# Mutating a minibinder against ribosomal protein uS4c

The target was the S4 RNA-binding domain of small ribosomal subunit protein uS4c from *Porphyra purpurea*.

Target sequence: MRLDNTIFRLGMAPTIPAARQLVNHGHICINGKVVSICSYQCKPGELITVKPQESSKQLVESYLA

Starting binder sequence: PSYSEPYELELGKEDGNYEAAFQLKGKGFILFIMTKDEKILEEVIERTKKFFKEVKNMSEEEVKKEIMKFVKKVIEEEGDNVHIYVMHILNQ

In silico complex, binder last:
């Protein structure tokens, strides 16, 4: 499944465009490394995180609030 | 008294997929499980509930390792019948 679709389906963003923005702007990490490619195919055993930066965390939290 | 479970669970259905999202309370790990087979989802849900109860007192780093092992095991057993994604929202 594409990273942007995964972000949307997991509820981290309210729409596909919002999920794509999170990825494109470098707010999403895979196994601790920033991945800004929305078409990245998430693999089993990979961990999706929010970049450990306050602005990134607040943005995601605002989408989930 | 029944205390709350160590996780939040939401169920859903989309595009013929049965879906479950678990969030481990206090640590921000999310497991998202998708399958076209409702019975498989129910079985994986029960395994996931037990798993989260077993790791609830572990450190964040230990929980991360155990989650990735658990997800890999389920995927190996179920193959293409199940898709599981892991997300961690809270970076401490």
């Amino acid at each position: 499944m594409r990273l942007d679709n995964t972000i949307f389906r997991l509820g981290m963003a309210p729409t596909i465009p919002a999920a794509r923005q999170l990825v494109n702007h470098g707010h999403i990490c895979i196994n601790g490394k920033v991945v800004s490619i929305c078409s990245y195919q998430c693999k089993p055993g990979e961990l999706i995180t929010v970049k450990p930066q306050e602005s990134s965390k607040q943005l995601v939290e605002s989408y989930l609030a | 008294p029944s205390y709350s479970e160590p996780y939040e669970l939401e169920l859903g259905k989309e595009d013929g997929n049965y879906e479950a999202a678990f969030q481990l309370k206090g640590k921000g790990f999310i497991l998202f499980i998708m399958t076209k087979d409702e019975k498989i989802l129910e079985e994986v849900i029960e395994r996931t509930k037990k798993f989260f109860k077993e790791v609830k007192n572990m450190s964040e780093e230990e929980v991360k390792k155990e989650i990735m092992k658990f997800v890999k095991k389920v995927i190996e057993e179920e193959g293409d019948n199940v898709h599981i994604y892991v997300m961690h929202i809270l970076n401490q």

All structures and binding outcomes described here were predictions, unsupported by any affinity measurement.

## Trial 1: Glu14Asp

Glu14Asp left predicted binding essentially unchanged. The mutation shortened an acidic side chain in the binder's first strand while preserving its charge. Neither version could be placed reliably on the target, so there were no contacts to compare. The starting design remained the reference, the design on which the next trial was built.

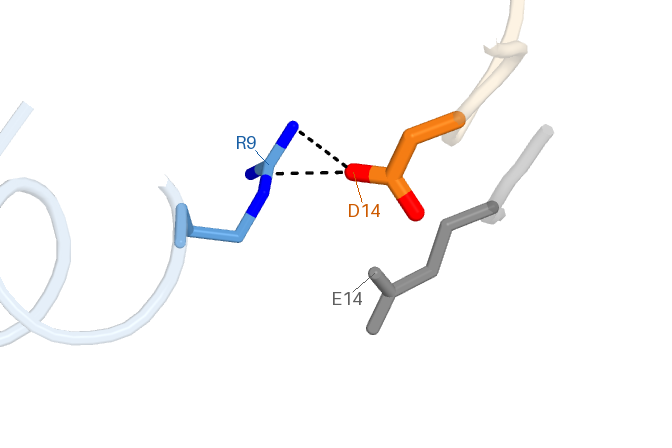
Binder mutation Glu14Asp with target Arg9, showing the old side chain in gray, the new one in orange and the target residue in blue. The close-ups each come from a single predicted structure, whose polar contacts are dashed; only those that persist from model to model count as bonds in the text.

## Trial 2: Met34Arg

Met34Arg improved predicted binding and became part of the reference. The binder now took up a credible position, with Arg34 in its third strand resting against target Met1. The new positive charge also lay near target Arg9, ordinarily a repulsive arrangement, so the local contacts did not readily explain the gain.

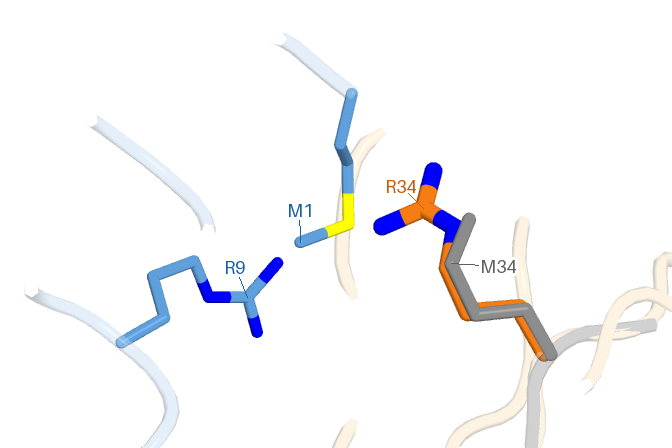
Met34Arg with target Met1 and Arg9, the earlier binder superimposed on the new pose.

## Trial 3: Glu19Gln/Val86Met/His88Leu

Glu19Gln/Val86Met/His88Leu was computed to be unfavorable and was discarded. In the reference, Glu19 in the binder's second strand formed a salt bridge with target Arg9. In the fourth strand, Val86 made backbone hydrogen bonds to target Glu46 and Ile48 and touched Leu47, while binder His88 also paired with the Ile48 backbone.

The mutant had no dependable placement. Removing the charge or disturbing the strand pairing could have contributed, but the effects were not separated.

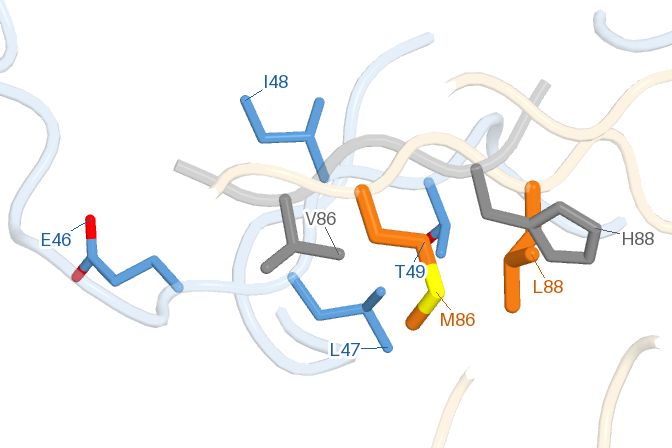
His88Leu and Val86Met with target Glu46, Leu47, Ile48 and Thr49.

## Trial 4: Lys64Arg

With Lys64Arg, predicted binding stayed about the same, and the reference stood. Either long, basic side chain in the binder's second helix lay against target Leu47. Contacts appeared elsewhere, including a hydrogen bond from binder Asn91 to target Glu61, without an evident net benefit.

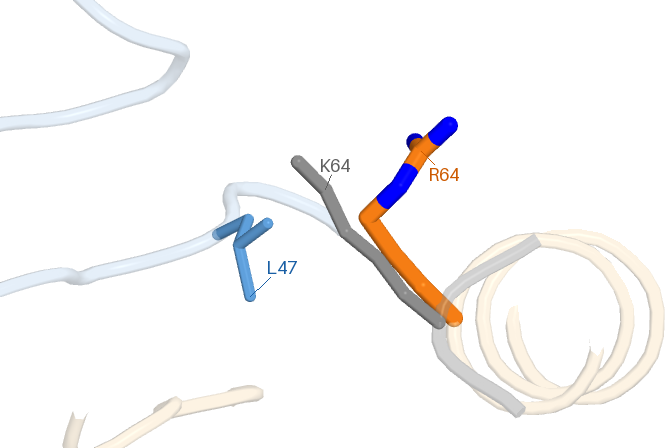
Lys64Arg with target Leu47.

## Trial 5: Ile30Arg/Val86Ile/Ile89Phe

Ile30Arg/Val86Ile/Ile89Phe was computed to be favorable, and all three mutations were carried forward. In the binder's third strand, Ile30 had only grazed target Leu10. Arg30 lay along target Leu10 and Met12 and hydrogen-bonded to the backbone of Leu10 and Gly11. Arginine suits such a site because its hydrocarbon stem can cover nonpolar groups while its tip donates hydrogen bonds.

In the fourth strand, Ile89 had made marginal contact with target Leu10, Met12 and Leu64. The larger Phe89 settled among target Met12, Val50, Lys57, Val60, Glu61 and Leu64, a largely nonpolar patch between strand and helix. Binder Ile86 touched target Gly45 and Leu47 and kept the backbone pairing with Ile48, though not with Glu46. Positions 30 and 89 offered plausible explanations, but neither was tested alone.

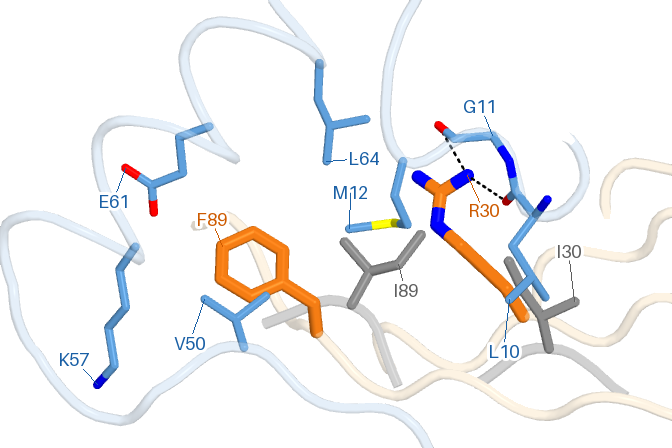
Ile89Phe and Ile30Arg with target Leu10, Gly11, Met12, Val50, Lys57, Glu61 and Leu64.

## Trial 6: Phe32Leu

Phe32Leu made no appreciable difference to predicted binding and was not retained. Phe32, in the binder's third strand, spanned target Met1, Arg9 and Leu10, whereas leucine reached only Leu10. The wider coverage of the aromatic ring appeared dispensable.

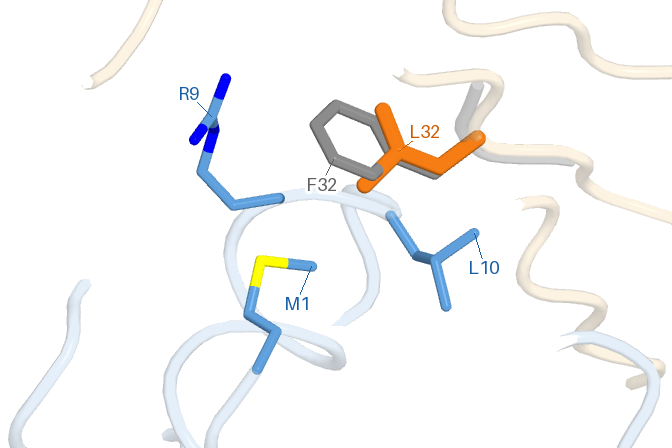
Phe32Leu with target Met1, Arg9 and Leu10.

## Trial 7: Leu41Tyr/Ile45Val/Lys64Arg

Predicted binding was effectively unchanged by Leu41Tyr/Ile45Val/Lys64Arg, so the reference was kept. Positions 41 and 45 in the binder's first helix had no persistent contact with the target before or after mutation. Binder Lys64 had brushed target Leu47, and arginine gave up that marginal contact at no apparent cost.

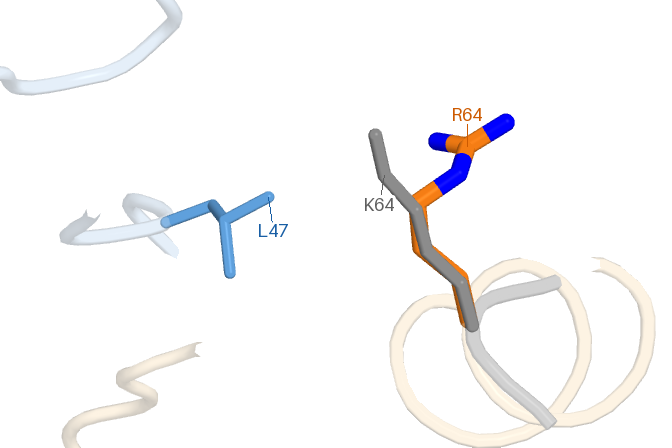
Lys64Arg with target Leu47.

## Trial 8: Ala21Leu/Glu42Lys

Ala21Leu/Glu42Lys improved predicted binding and supplied the next reference. Ala21, in the binder's second strand, had scarcely reached target Arg9. Leucine extended to target Leu10, forming a nonpolar contact, although binder Arg30 and Phe89 lost contact with target Met12, and binder Met87 with target Ile7.

Better coverage of Leu10 was a reasonable explanation. Position 42 in the first helix made no lasting target contact with either charge, but an indirect contribution could not be excluded.

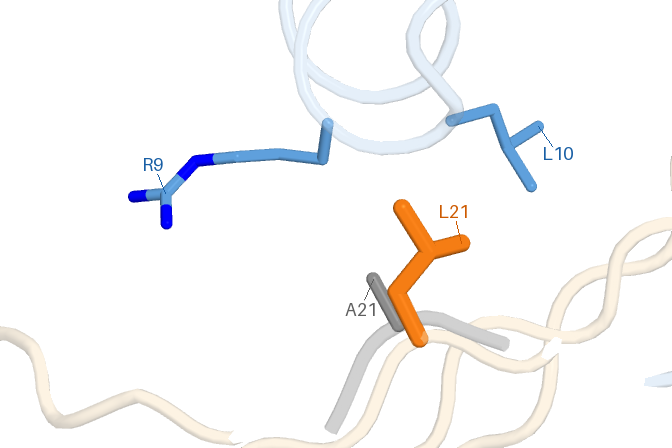
Ala21Leu with target Arg9 and Leu10.

## Trial 9: Ile75Leu

Ile75Leu was computed to be favorable and joined the reference. Both isomers, in the binder's second helix, rested on target Pro44, so that contact alone did not explain the result. Elsewhere, binder Arg30 and Phe89 regained target Met12 and binder Met87 regained target Ile7, while binder Asn91 lost its hydrogen bond to target Glu61. The altered branching may have let the binder seat more snugly.

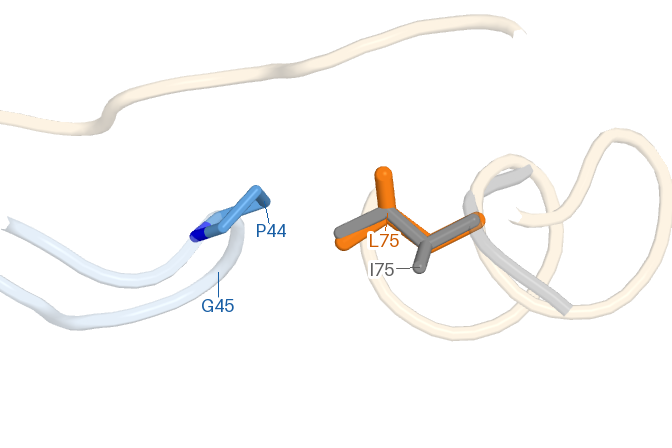
Ile75Leu with target Pro44 and Gly45.

## Trial 10: Glu14Ala/Phe32Leu

Glu14Ala/Phe32Leu left predicted binding much as it was and was not adopted. Alanine removed the salt bridge between binder Glu14 and target Arg9, but neighboring binder Asp15 formed one instead, possibly compensating. Binder Leu32 kept contact with target Arg9 and Leu10 while releasing Met1, again suggesting that a smaller hydrophobic residue sufficed.

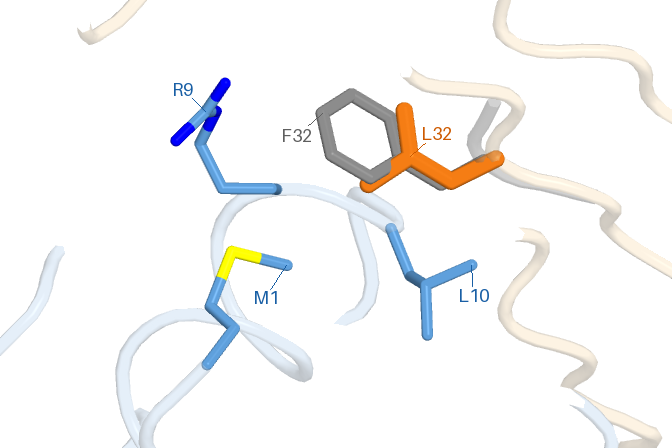
Phe32Leu with target Met1, Arg9 and Leu10.

## Trial 11: Glu14Arg/Phe32Trp/Tyr85Met

Glu14Arg/Phe32Trp/Tyr85Met was computed to be roughly neutral, leaving the reference in place. Binder Arg14 put a positive charge beside target Arg9, which lost its salt bridges to binder positions 14 and 19. Binder Trp32 covered target Met1, Thr6 and Arg9, but no longer Leu10. Binder Leu21 also lost target Leu10, and binder Arg30 its hydrogen bond to target Gly11.

In the fourth strand, Tyr85 had touched target Met1, Thr6 and Cys42. Methionine exchanged Met1 for Glu46 and Ile48, and binder Ile86 gained backbone pairing with target Glu46. These gains may have offset the losses, or the lost contacts may have contributed little.

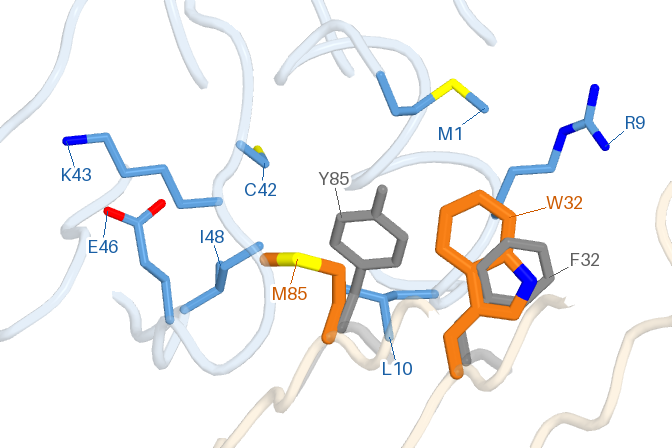
Tyr85Met and Phe32Trp with target Met1, Arg9, Leu10, Cys42, Lys43, Glu46 and Ile48.

## Trial 12: Lys13Glu/Asp37Ser/Ile45Val

After Lys13Glu/Asp37Ser/Ile45Val, predicted binding was about level with the reference, which was retained. These binder positions lay in the first strand, a loop and the first helix, respectively, and none engaged the target consistently in either form. Changes elsewhere, including binder Gln92 replacing Asn91 against target Glu61, brought no clear advantage.

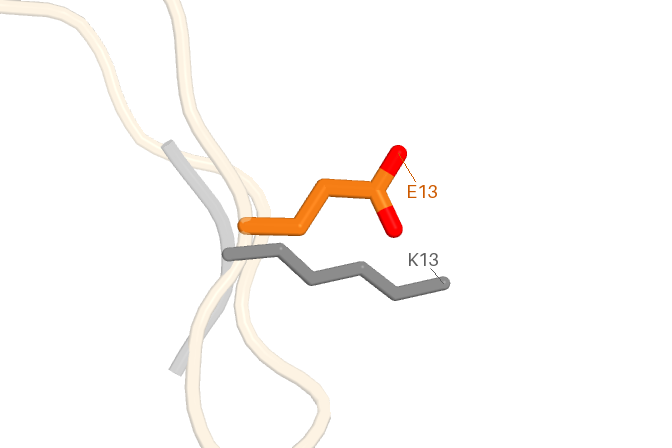
Lys13Glu, with no target residue near enough to be shown.

## Trial 13: Arg30Ile/Arg34Met

Arg30Ile/Arg34Met, which restored two starting residues, greatly reduced predicted binding and was rejected. Binder Ile30 still touched target Leu10 and Met12, but its side chain could not hydrogen-bond to the backbone of Leu10 and Gly11. Binder Met34 touched target Met1 as arginine had, while binder Phe32 lost target Leu10.

The missing hydrogen bonds were a likely cause. However, Arg34 alone had improved the prediction in trial 2, so its removal may also have mattered.

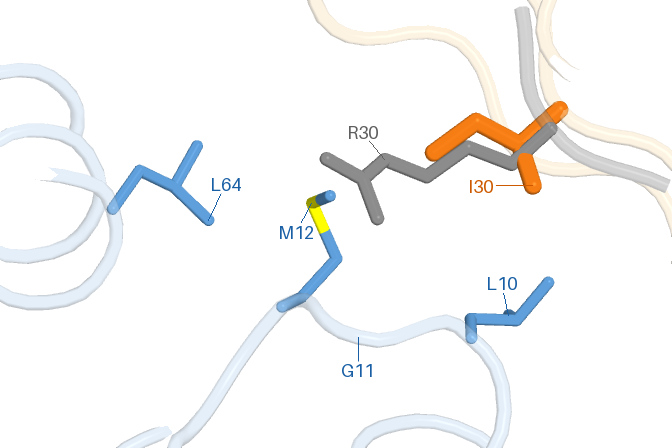
Arg30Ile with target Leu10, Gly11, Met12 and Leu64.

## Trial 14: Glu19Asp/Arg30Val

Glu19Asp/Arg30Val was computed to be strongly unfavorable and was dropped. The shorter acid at binder position 19 lost the salt bridge to target Arg9. Binder Val30 retained contact with target Leu10 but lost Met12 and the hydrogen bonds to the target backbone. Because loss of the Glu19 salt bridge had been tolerated in trial 11, suspicion fell more on position 30, although it was not isolated.

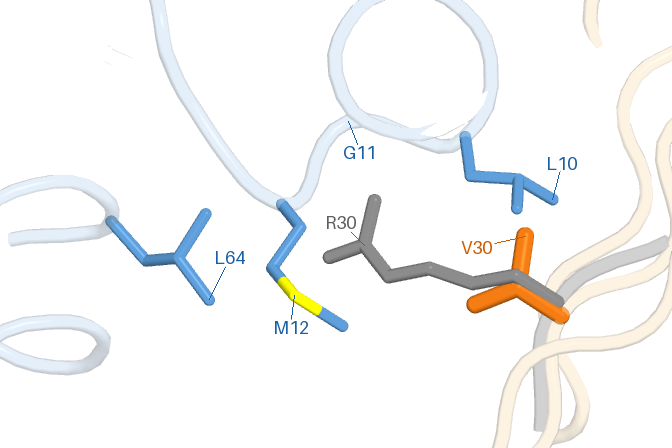
Arg30Val with target Leu10, Gly11, Met12 and Leu64.

## Trial 15: Tyr85His/Phe89Trp

With Tyr85His/Phe89Trp, predicted binding was sharply reduced, and the reference stood. Binder His85 kept target Thr6 but lost Met1 and Cys42. Binder Trp89 touched only target Glu61 and Leu64, giving up Met12, Val50, Lys57 and Val60. The indole may have been too bulky for the site that phenylalanine occupied, though the smaller, more polar residue at position 85 could have shared responsibility.

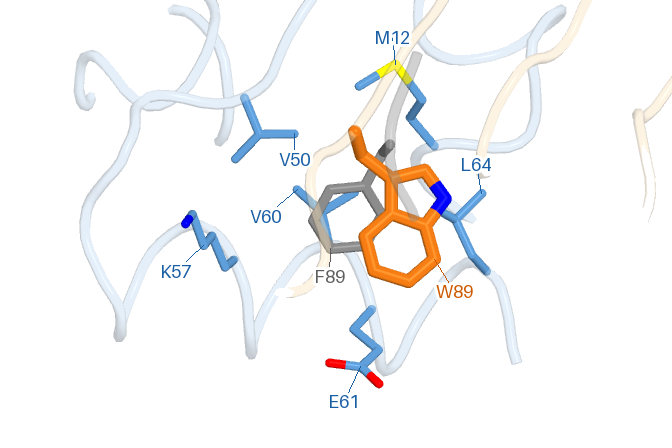
Phe89Trp with target Met12, Val50, Lys57, Val60, Glu61 and Leu64.

## Trial 16: Tyr85Ala/Met87Tyr

Tyr85Ala/Met87Tyr markedly reduced predicted binding and was set aside. Alanine left only glancing contacts at binder position 85. Met87, also in the fourth strand, had fitted among target Ile7, Leu10, Met12 and Ile48. Tyrosine lost Ile7 and reached Thr49 and Val50, while binder Phe89 lost target Met12 and Val50. The rigid ring may have crowded Phe89, compounding the gap at position 85.

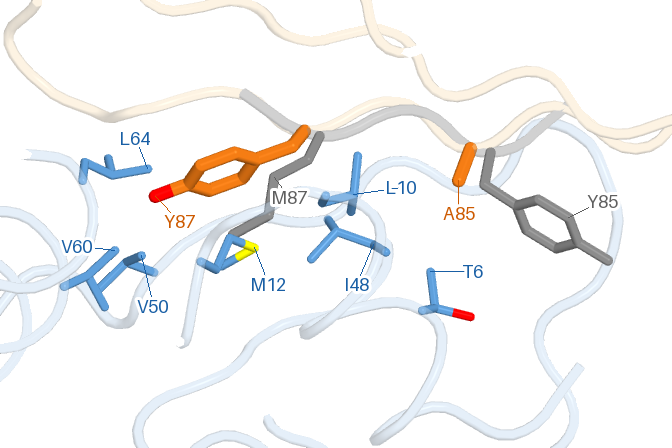
Met87Tyr and Tyr85Ala with target Thr6, Leu10, Met12, Ile48, Val50, Val60 and Leu64.

## Trial 17: Phe32Asp/Leu75Trp/Met87Trp

Phe32Asp/Leu75Trp/Met87Trp was computed to be highly unfavorable and was not kept. The binder could no longer be positioned with confidence, so only the former contacts offered clues. Aspartate introduced charge where Phe32 had covered target Met1, Arg9 and Leu10. The tryptophans added bulk at sites facing target Pro44 and the hydrophobic patch around Ile7 and Ile48. Any of these changes could have disrupted the fit.

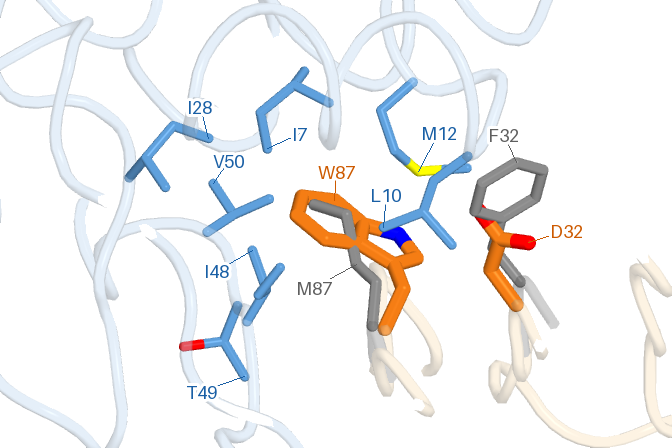
Met87Trp and Phe32Asp with target Ile7, Leu10, Met12, Ile28, Ile48, Thr49 and Val50.

## The final design and the target's preferences

The best design was the reference established in trial 9, carrying Ala21Leu/Ile30Arg/Met34Arg/Glu42Lys/Ile75Leu/Val86Ile/Ile89Phe. Its predicted binding was greatly improved over the start, and its interface was modelled with moderate confidence.

Final binder sequence: PSYSEPYELELGKEDGNYEALFQLKGKGFRLFIRTKDEKILKEVIERTKKFFKEVKNMSEEEVKKEIMKFVKKVLEEEGDNVHIYIMHFLNQ

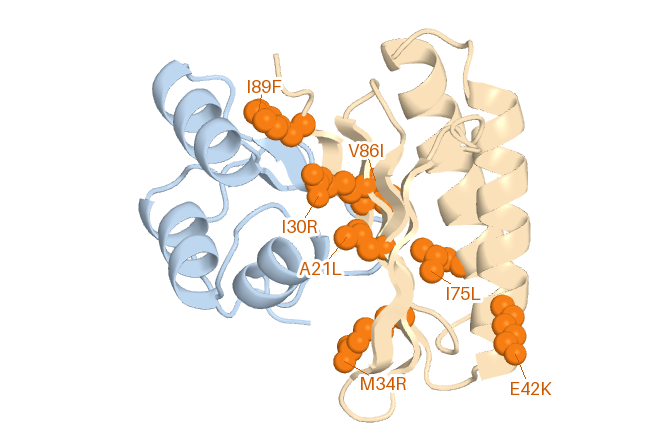
The final complex, with the target in pale blue, the binder in pale orange and side chains that differ from the start as orange spheres.

The predictions favored a binder whose fourth strand paired with the target backbone, through position 84 to target Gly45 and positions 86 and 88 to target Ile48. Its side chains supplied fitted, largely nonpolar surfaces: tyrosine or possibly methionine at 85, methionine at 87 and phenylalanine at 89. Around target Leu10, the favored binder residues were leucine at 21, a hydrophobic residue at 32 and arginine at 30, which could hydrogen-bond to the target backbone. Binder Arg34 and Leu75 each improved predicted binding as single mutations. Acids at binder positions 14 and 19 complemented target Arg9, although their salt bridges appeared replaceable.

The predictions disfavored combinations that replaced binder Arg30 with an aliphatic residue, put alanine or histidine at 85, or introduced bulkier aromatics at 87 or 89. The designs carrying Glu19Gln/Val86Met/His88Leu or Phe32Asp/Leu75Trp/Met87Trp lost reliable placement altogether. All these cautions came from grouped mutations, so they applied most securely to the combinations tested.